The site on the target, an ApeI dehydratase-like domain-containing protein from Bacteroidales, posed a mixed chemical problem: nonpolar side chains to be covered, charged ones to be accommodated, and exposed backbone groups open to hydrogen bonding. A 64-residue minibinder was varied against it. All structures and all effects on binding were computed with a model rather than measured.

Target sequence: MIKYLDKMLLENKYYQIKEMKMNQQEGIFRLRLLPDCDIYRGHFPDNPVCPGVCHIETIKECAMRLTGKKLSIVSIKQCRFLAMAAPSICPEVNVTVGVCPVEEGFRVTARISEEAKVYVEFKGLMRV

Starting binder sequence: MKIEKAKDLKADYDSGYIAVPLGPNYSEEFVKKLYDMFKESMKNLVGAYRDEDGDPHFIFKVEQ

Co-folded model of the target and the binder:
């Protein structure tokens, strides 16, 4: 069987999943951010900062694990970057994902946070 | 789509687009590498531009 894990862009390169808890509609993913990812080579050495696009892709990849389906982002309703995230600031984060099935896809709500601090809030539409 | 055309777009929610930051100090070459990496994953990714501080952003079409 072909696993969707072979289709992930960021998993095990940019982040590593430490723990996950899922039901059919919600997932909580504990991630370790990997500071030596090649994506960080594009700016200051030794001070990586998480790109906003990587937050969005991370959320999509967690939604793919939650749903068991390959997904593409087709629209964004809201995406807010509330604090700067980086491996040196927040070496581990939680990604909370909720999905609601719609025609040919899912309405996705997600948050990236650590303790009381919220880094990202996301709402969008992903299609199979 | 060419990054040069896309970087001329200025976006906000009122225009039907948002700008998503990449972080400071990315070169144009690396911005293009990231854009090409994520373009197939994100169907509503339409371009890139730099803000007044020179920080690159990806531009996404949003629901209105």
């Amino acid at each position: 069987m072909i696993k969707y894990l072979d289709k992930m862009l960021l998993e095990n390169k940019y982040y590593q999943i430490k723990e996950m808890k899922m039901n059919q509609q919600e997932g909580i993913f504990r991630l370790r951010l990997l500071p030596d990812c090649d994506i960080y080579r594009g700016h200051f050495p030794d001070n990586p900062v998480c790109p906003g696009v990587c937050h969005i892709e991370t959320i999509k990849e967690c939604a793919m694990r939650l749903t068991g389906k390959k997904l593409s982002i087709v629209s964004i309703k809201q995406c807010r970057f509330l604090a700067m995230a980086a491996p040196s600031i927040c070496p581990e984060v939680n990604v909370t994902v909720g999905v609601c099935p719609v025609e040919e896809g899912f309405r996705v709500t997600a948050r990236i946070s650590e303790e009381a601090k919220v880094y990202v809030e996301f709402k969008g539409l992903m299609r199979v | 789509m060419k990054i040069e055309k896309a970087k001329d777009l200025k976006a906000d929610y009122d225009s039907g687009y948002i700008a998503v930051p990449l972080g400071p100090n990315y070169s144009e070459e690396f911005v293009k590498k990231l854009y090409d990496m994520f373009k197939e994953s994100m169907k509503n990714l339409v371009g890139a531009y730099r803000d007044e501080d020179g920080d690159p952003h990806f531009i996404f079409k949003v629901e209105q």

Initially, the binder's second helix laid Phe38 against target Leu9, Leu10, Val53, Cys54 and Glu57, while its first strand crossed target Gly52, Ile76 and Phe81. Binder loops reached the target's Ile39 to Phe44 segment and its Ser72 to Lys77 strand. Each step introduced binder mutations into the current lead, the best design up to that point, and was compared with it.

The first step combined p.Pro21Arg and p.Leu22Phe and underperformed in silico. Binder Pro21 had rested on target Phe81 and formed a backbone hydrogen bond with target Gly52, whereas the arginine only grazed Gly52. Phe22 met target His43 and Pro51 more fully than the leucine had, but binder Asn25, Leu34 and Phe38 each lost a contact. The added bulk may have disturbed the surrounding fit.

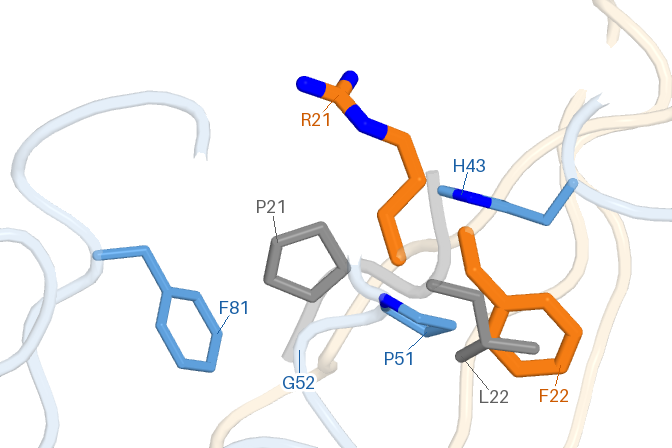
Mutations p.Leu22Phe and p.Pro21Arg with target His43, Pro51, Gly52 and Phe81, showing old side chains in gray, new ones in orange and target residues in blue. Only one of the repeated predictions is pictured each time, with dashes for its possible hydrogen bonds; a bond that most other predictions lack is treated as absent in the text.

Pairing p.Ile18Tyr with p.Glu63Gln also underperformed in silico. Tyr18 preserved the contact with target Ile76. Binder Glu63, however, had formed a salt bridge with target Arg107 and hydrogen bonds with target Ser75 and Ile76, and the neutral glutamine instead bonded to the backbone of target Val74. The binder repositioned, breaking its Ser41 backbone bond to target Ile73. Loss of the charge was a plausible cause, although it was not isolated.

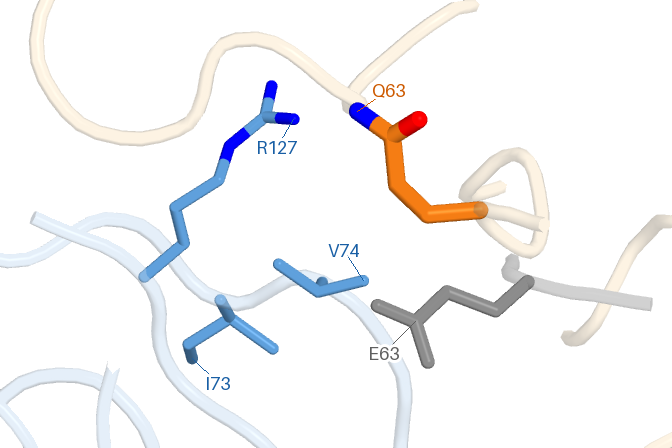
Mutation p.Glu63Gln with target Ile73, Val74 and Arg127, the old binder superposed on the new pose.

Alone, p.Pro21Ala performed on a par with the current lead in silico and was not retained. The alanine gave up the contact with target Phe81 but kept the backbone bond to target Gly52, suggesting that the proline ring itself was dispensable.

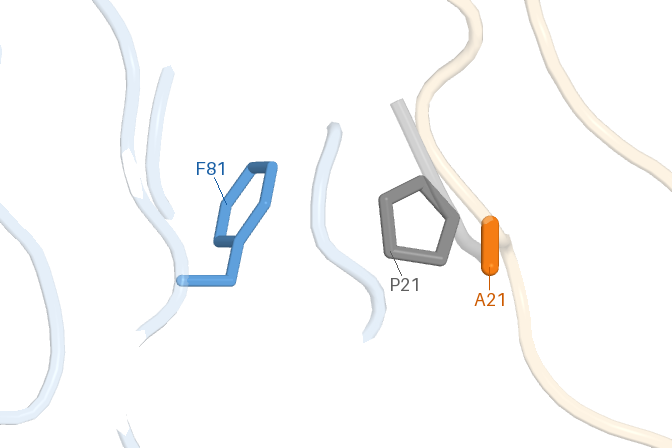
Mutation p.Pro21Ala beside target Phe81.

With p.Lys43Arg, the design underperformed in silico. Binder Lys43 had lain along target Ser72 and Val74 while its backbone bonded to target Ile73. The arginine merely brushed Ser72, and the binder settled differently, losing the bonds from its Ser41 to target Ile73 and its Tyr26 to target Ile39. Since the charge was conserved, the broader guanidinium group probably fitted this strand less well.

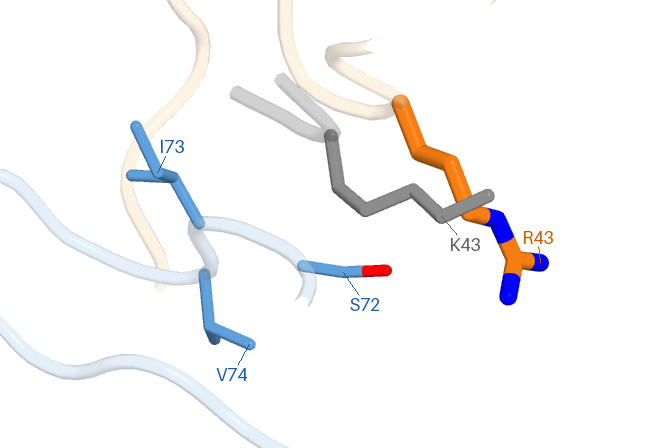
Mutation p.Lys43Arg with target Ser72, Ile73 and Val74.

The combination of p.Ile18Val and p.Glu40Ala underperformed in silico. Binder Ile18 had contacted target Ile76, and binder Glu40 had only skimmed target Ser72. The variant could not be placed reliably, so neither a shorter reach at position 18 nor the lost charge could be identified as the cause.

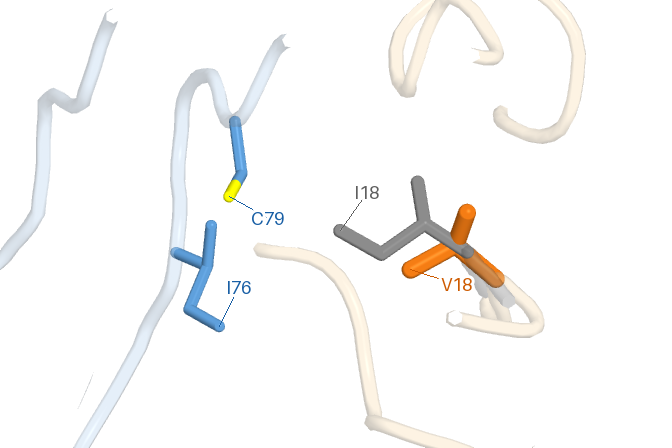
Mutation p.Ile18Val with target Ile76 and Cys79.

Next, p.Lys10Pro outperformed the starting design in silico and became the current lead. Neither residue held a persistent contact with the target, so the contacts did not explain the gain. Proline restricts backbone rotation and may have steadied this binder loop.

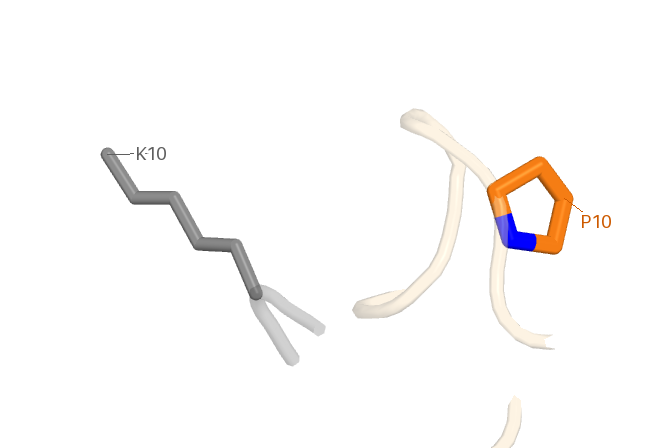
Mutation p.Lys10Pro, the old binder superposed on the new pose, with no target residue near enough to be drawn.

Introducing p.Phe38Asp with p.Glu63Arg gave a design that underperformed severely in silico. No dependable binding mode emerged. In the earlier geometry, the aspartate would have put a negative charge among target Leu9, Leu10 and Val53, close to target Glu57, while the arginine would have faced target Arg107 with a like charge. Either could have been damaging.

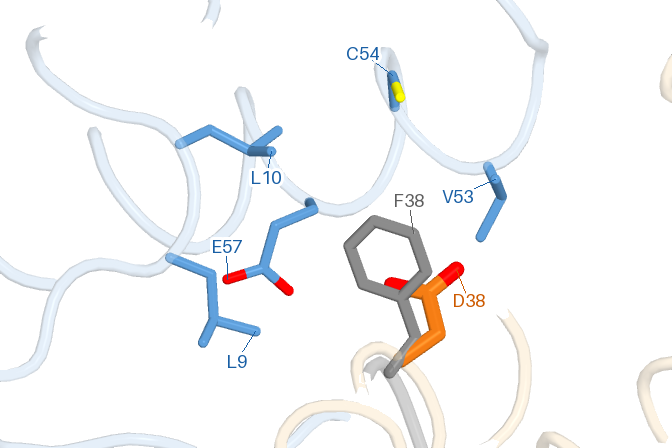
Mutation p.Phe38Asp with target Leu9, Leu10, Val53, Cys54 and Glu57, the variant superposed on the earlier design's pose.

The single mutation p.Phe38Tyr likewise underperformed by a wide margin in silico. Where phenylalanine had occupied the largely nonpolar patch around target Leu9, Leu10 and Val53, tyrosine left the placement of the whole binder uncertain. Only a hydroxyl had been added, which suggested that the patch lacked either room or a hydrogen-bonding partner for it.

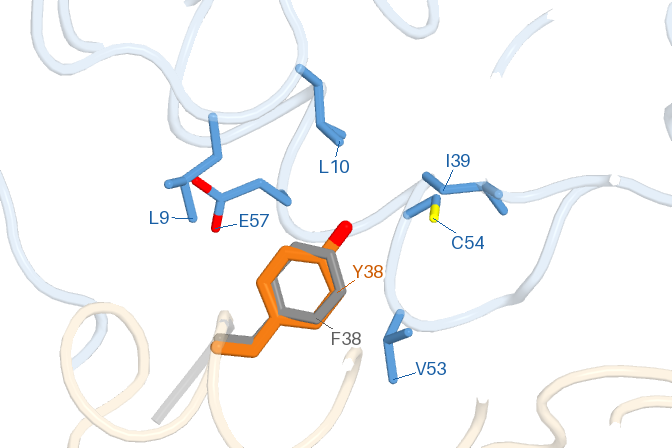
Mutation p.Phe38Tyr with target Leu9, Leu10, Ile39, Val53, Cys54 and Glu57.

A step carrying p.Tyr26Glu and p.Met37Trp greatly underperformed in silico. Binder Tyr26 had hydrogen-bonded to the backbone of target Ile39 and leaned on target Gly42 and His43; the glutamate engaged only His43. Trp37 reached target Leu10, Cys37 and Ile39, far more than the methionine had, yet the binder moved and its Pro24, Asn25 and Phe30 lost contacts. The new contacts evidently did not compensate for this rearrangement.

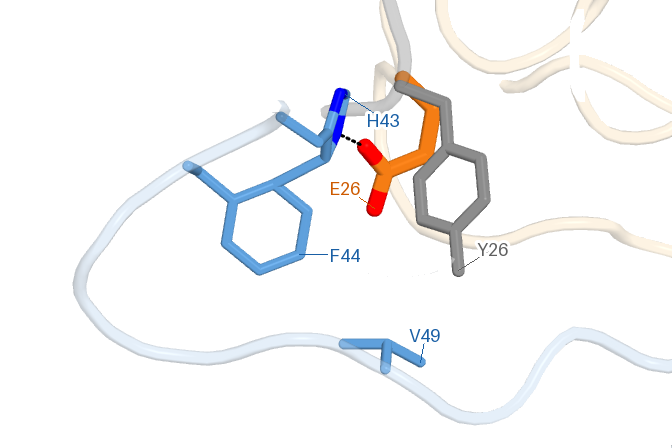
Mutation p.Tyr26Glu with target His43, Phe44 and Val49, the old binder superposed on the new pose.

Together, p.Lys61Gln and p.Glu63Ala markedly underperformed in silico. Binder position 61 remained at the fringe of target Ser75 and Ile76. Ala63 kept the backbone bond to target Ile76 but forfeited the hydrogen bond to target Ser75, the contact with target Lys77 and the salt bridge with target Arg107. The missing carboxylate was therefore the likelier cause, consistent with both earlier replacements of Glu63.

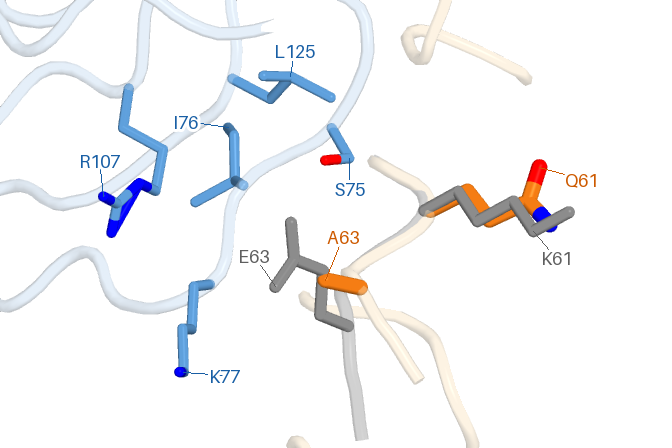
Mutations p.Glu63Ala and p.Lys61Gln with target Ser75, Ile76, Lys77, Arg107 and Leu125.

The variant bearing p.Val20Lys and p.Tyr26Trp strongly underperformed in silico. Binder Val20 had covered target Gly52 and Phe81, whereas the lysine reached toward target Cys79 and bonded to its backbone. Trp26 lay against target His43 and Pro51 but, lacking the tyrosine hydroxyl, made no bond to target Ile39. A nonpolar contact and a polar anchor were thus lost together, and their effects could not be separated.

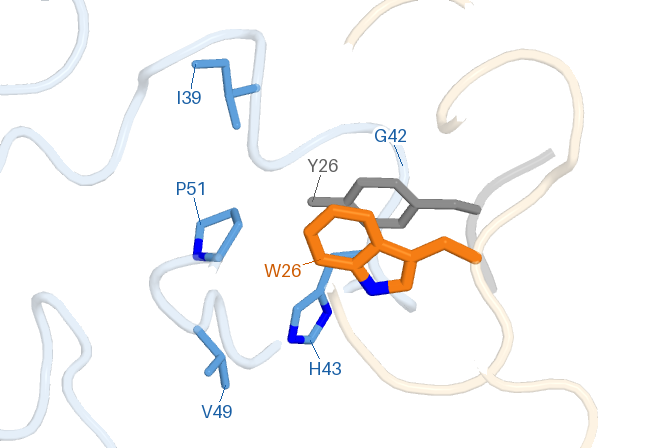
Mutation p.Tyr26Trp with target Ile39, Gly42, His43, Val49 and Pro51.

In silico, p.Lys7Ala roughly matched the current lead and was not adopted. This position in the binder's first helix had no sustained contact with the target as either residue, which fitted the lack of effect.

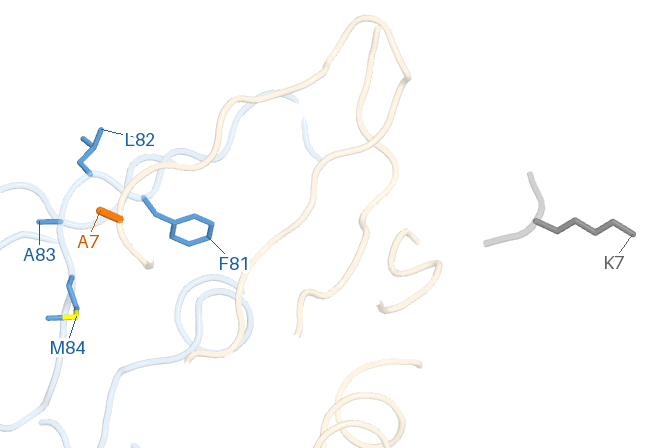
Mutation p.Lys7Ala with target Phe81, Leu82, Ala83 and Met84, the old binder superposed on the new pose.

Combining p.Ile18Met with p.Phe30Asp outperformed the current lead in silico, and both mutations were carried forward. Binder Ile18 had by then only skirted target Cys79, while the longer, flexible methionine reached both Cys79 and target Ile76. Asp30 surrendered the phenylalanine's contacts with target Ile39 and Gly42 and formed no lasting ones of its own. Elsewhere, binder Asn25 closed on target Gly42 and binder Ser41 on target Lys60, although binder Phe60 left target Ile76. Better nonpolar coverage by Met18 was a reasonable explanation, but neither mutation was tested alone.

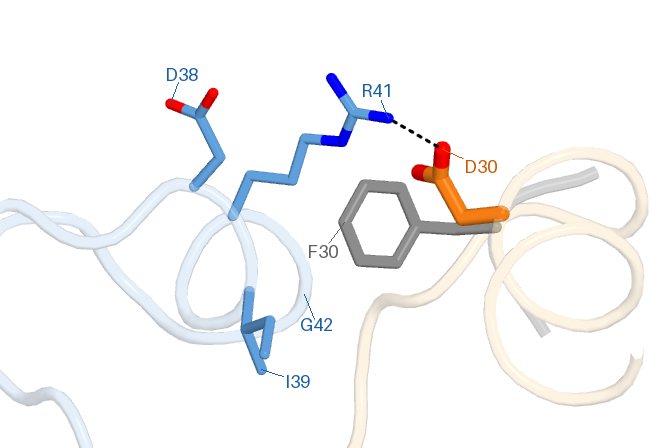
Mutation p.Phe30Asp with target Asp38, Ile39, Arg41 and Gly42.

Against this lead, p.Met37Val underperformed in silico. Both residues touched target Leu9, but the contacts of binder Phe38 with target Leu10 and of binder Ser41 with target Lys60 loosened. Valine is β-branched and less suited to a helix than methionine, so it may have altered how the second helix sat.

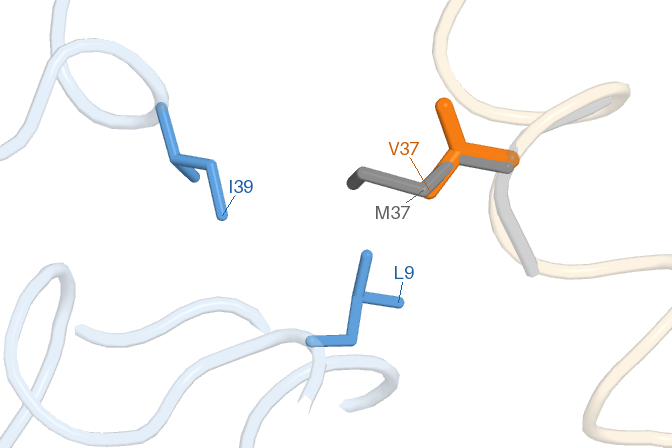
Mutation p.Met37Val with target Leu9 and Ile39.

The design with p.Ala11Pro and p.Ser41Gln underperformed heavily in silico. Binder position 11 stayed clear of the target. Binder Ser41 had hydrogen-bonded to both target Glu57 and Lys60; the longer glutamine kept the bond to Lys60 and the backbone bond to target Ile73 but only rested against Glu57. A small hydroxyl may have suited that charged pair better, though a second consecutive proline could also have strained the binder loop.

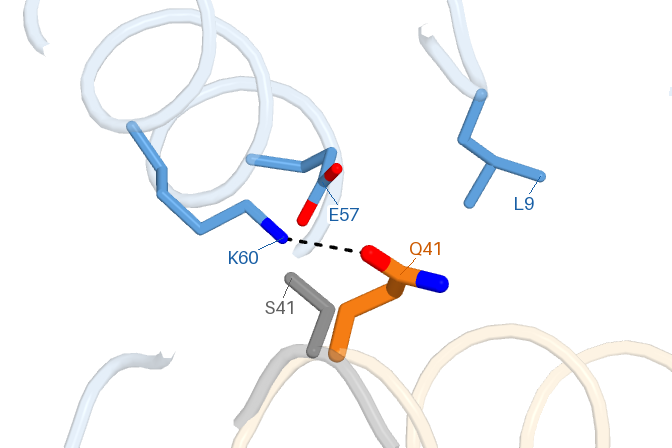
Mutation p.Ser41Gln with target Leu9, Glu57 and Lys60.

Applied to the updated lead, p.Lys7Ala again made no appreciable difference in silico and was left out. As before, neither side chain engaged the target consistently.

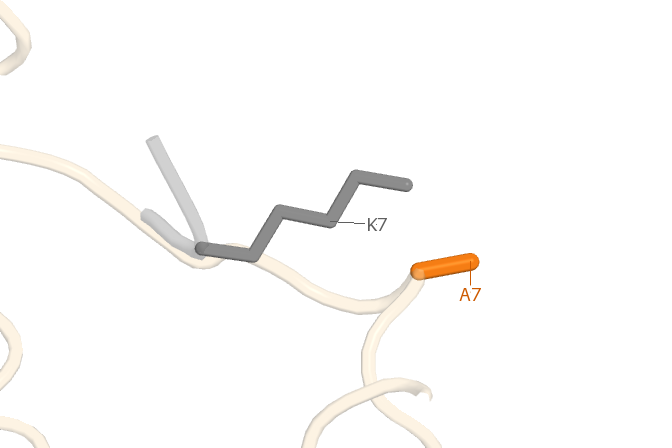
Mutation p.Lys7Ala, the old binder superposed on the new pose, with no target residue within drawing range.

The p.Phe58Met variant underperformed in silico. From the binder's third strand, Phe58 had pressed against target Val53, and the methionine did not maintain that contact. A broad, rigid ring appeared to cover this nonpolar surface better than a flexible chain.

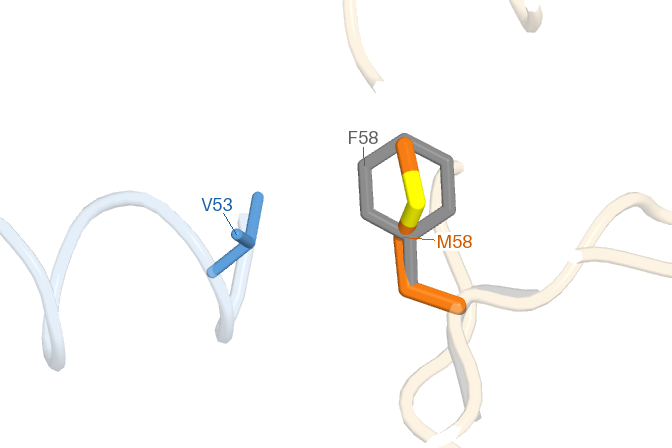
Mutation p.Phe58Met beside target Val53.

Performance in silico was essentially unchanged by p.Leu9His, which was not kept. This binder loop position had no stable partner on the target before or after, so the added polarity apparently mattered little.

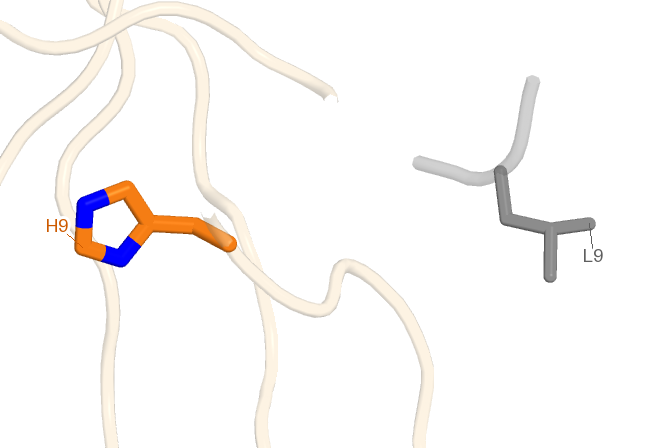
Mutation p.Leu9His, the old binder superposed on the new pose, with no target residue close enough to appear.

With p.Phe38Trp, the binder substantially underperformed in silico. The tryptophan contacted target Val53, Cys54 and Glu57 but not target Leu9 and Leu10, both of which the phenylalanine had reached. Binder Phe60 also moved from target Ile56 to Val53. Taken with the tyrosine and aspartate variants, this suggested that the patch selected for phenylalanine's size and shape as well as its nonpolar character.

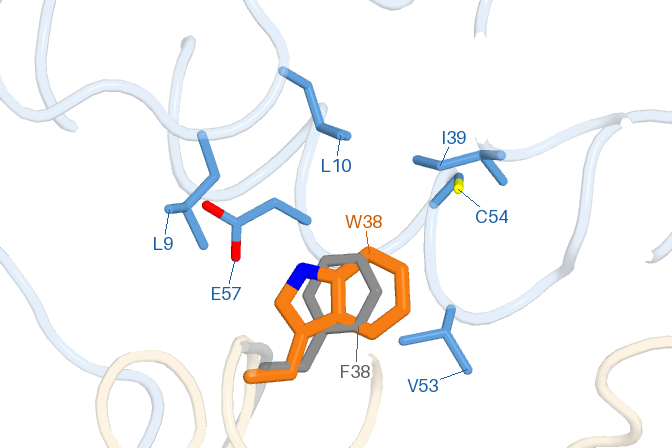
Mutation p.Phe38Trp with target Leu9, Leu10, Ile39, Val53, Cys54 and Glu57.

The best design overall carried p.Lys10Pro, p.Ile18Met and p.Phe30Asp. It far outperformed the starting binder in silico, and its interface was predicted with confidence.

Final binder sequence: MKIEKAKDLPADYDSGYMAVPLGPNYSEEDVKKLYDMFKESMKNLVGAYRDEDGDPHFIFKVEQ

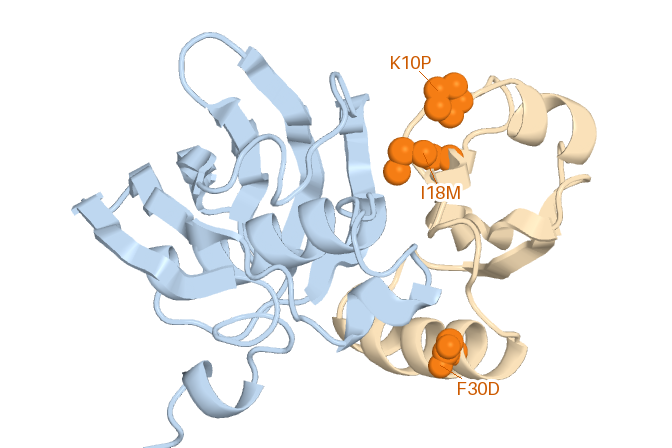
The whole final complex, with the target in pale blue, the binder in pale orange and side chains that differ from the start as orange spheres.

The predictions favored a nonpolar center built on binder Phe38, set against target Leu9, Leu10 and Val53, and supported by binder Phe58 on target Val53. Single mutations also favored methionine over valine at binder position 37, and lysine over arginine at position 43, along the target strand. Binder Met42 and Phe60 covered target Ile56 but were never varied.

Around that center, on evidence from paired mutations only, the predictions favored a long, flexible nonpolar residue at binder position 18 for target Ile76 and Cys79, and a compact one at 20 for target Gly52 and Phe81. The same kind of evidence supported three polar anchors on the binder: tyrosine at 26 for the backbone of target Ile39, serine at 41 for target Glu57 and Lys60, and glutamate at 63 for target Ser75, although its salt bridge with target Arg107 was not evident in the final model. Proline was preferred to lysine at binder position 10, whereas positions 7, 9 and 21 tolerated change and position 30 did not require an aromatic ring. Predicted binding suffered in designs that enlarged Phe38 or made it polar, removed the Glu63 carboxylate, or gave up the hydrogen bonds to target Ile39 and Glu57, even when new contacts formed elsewhere.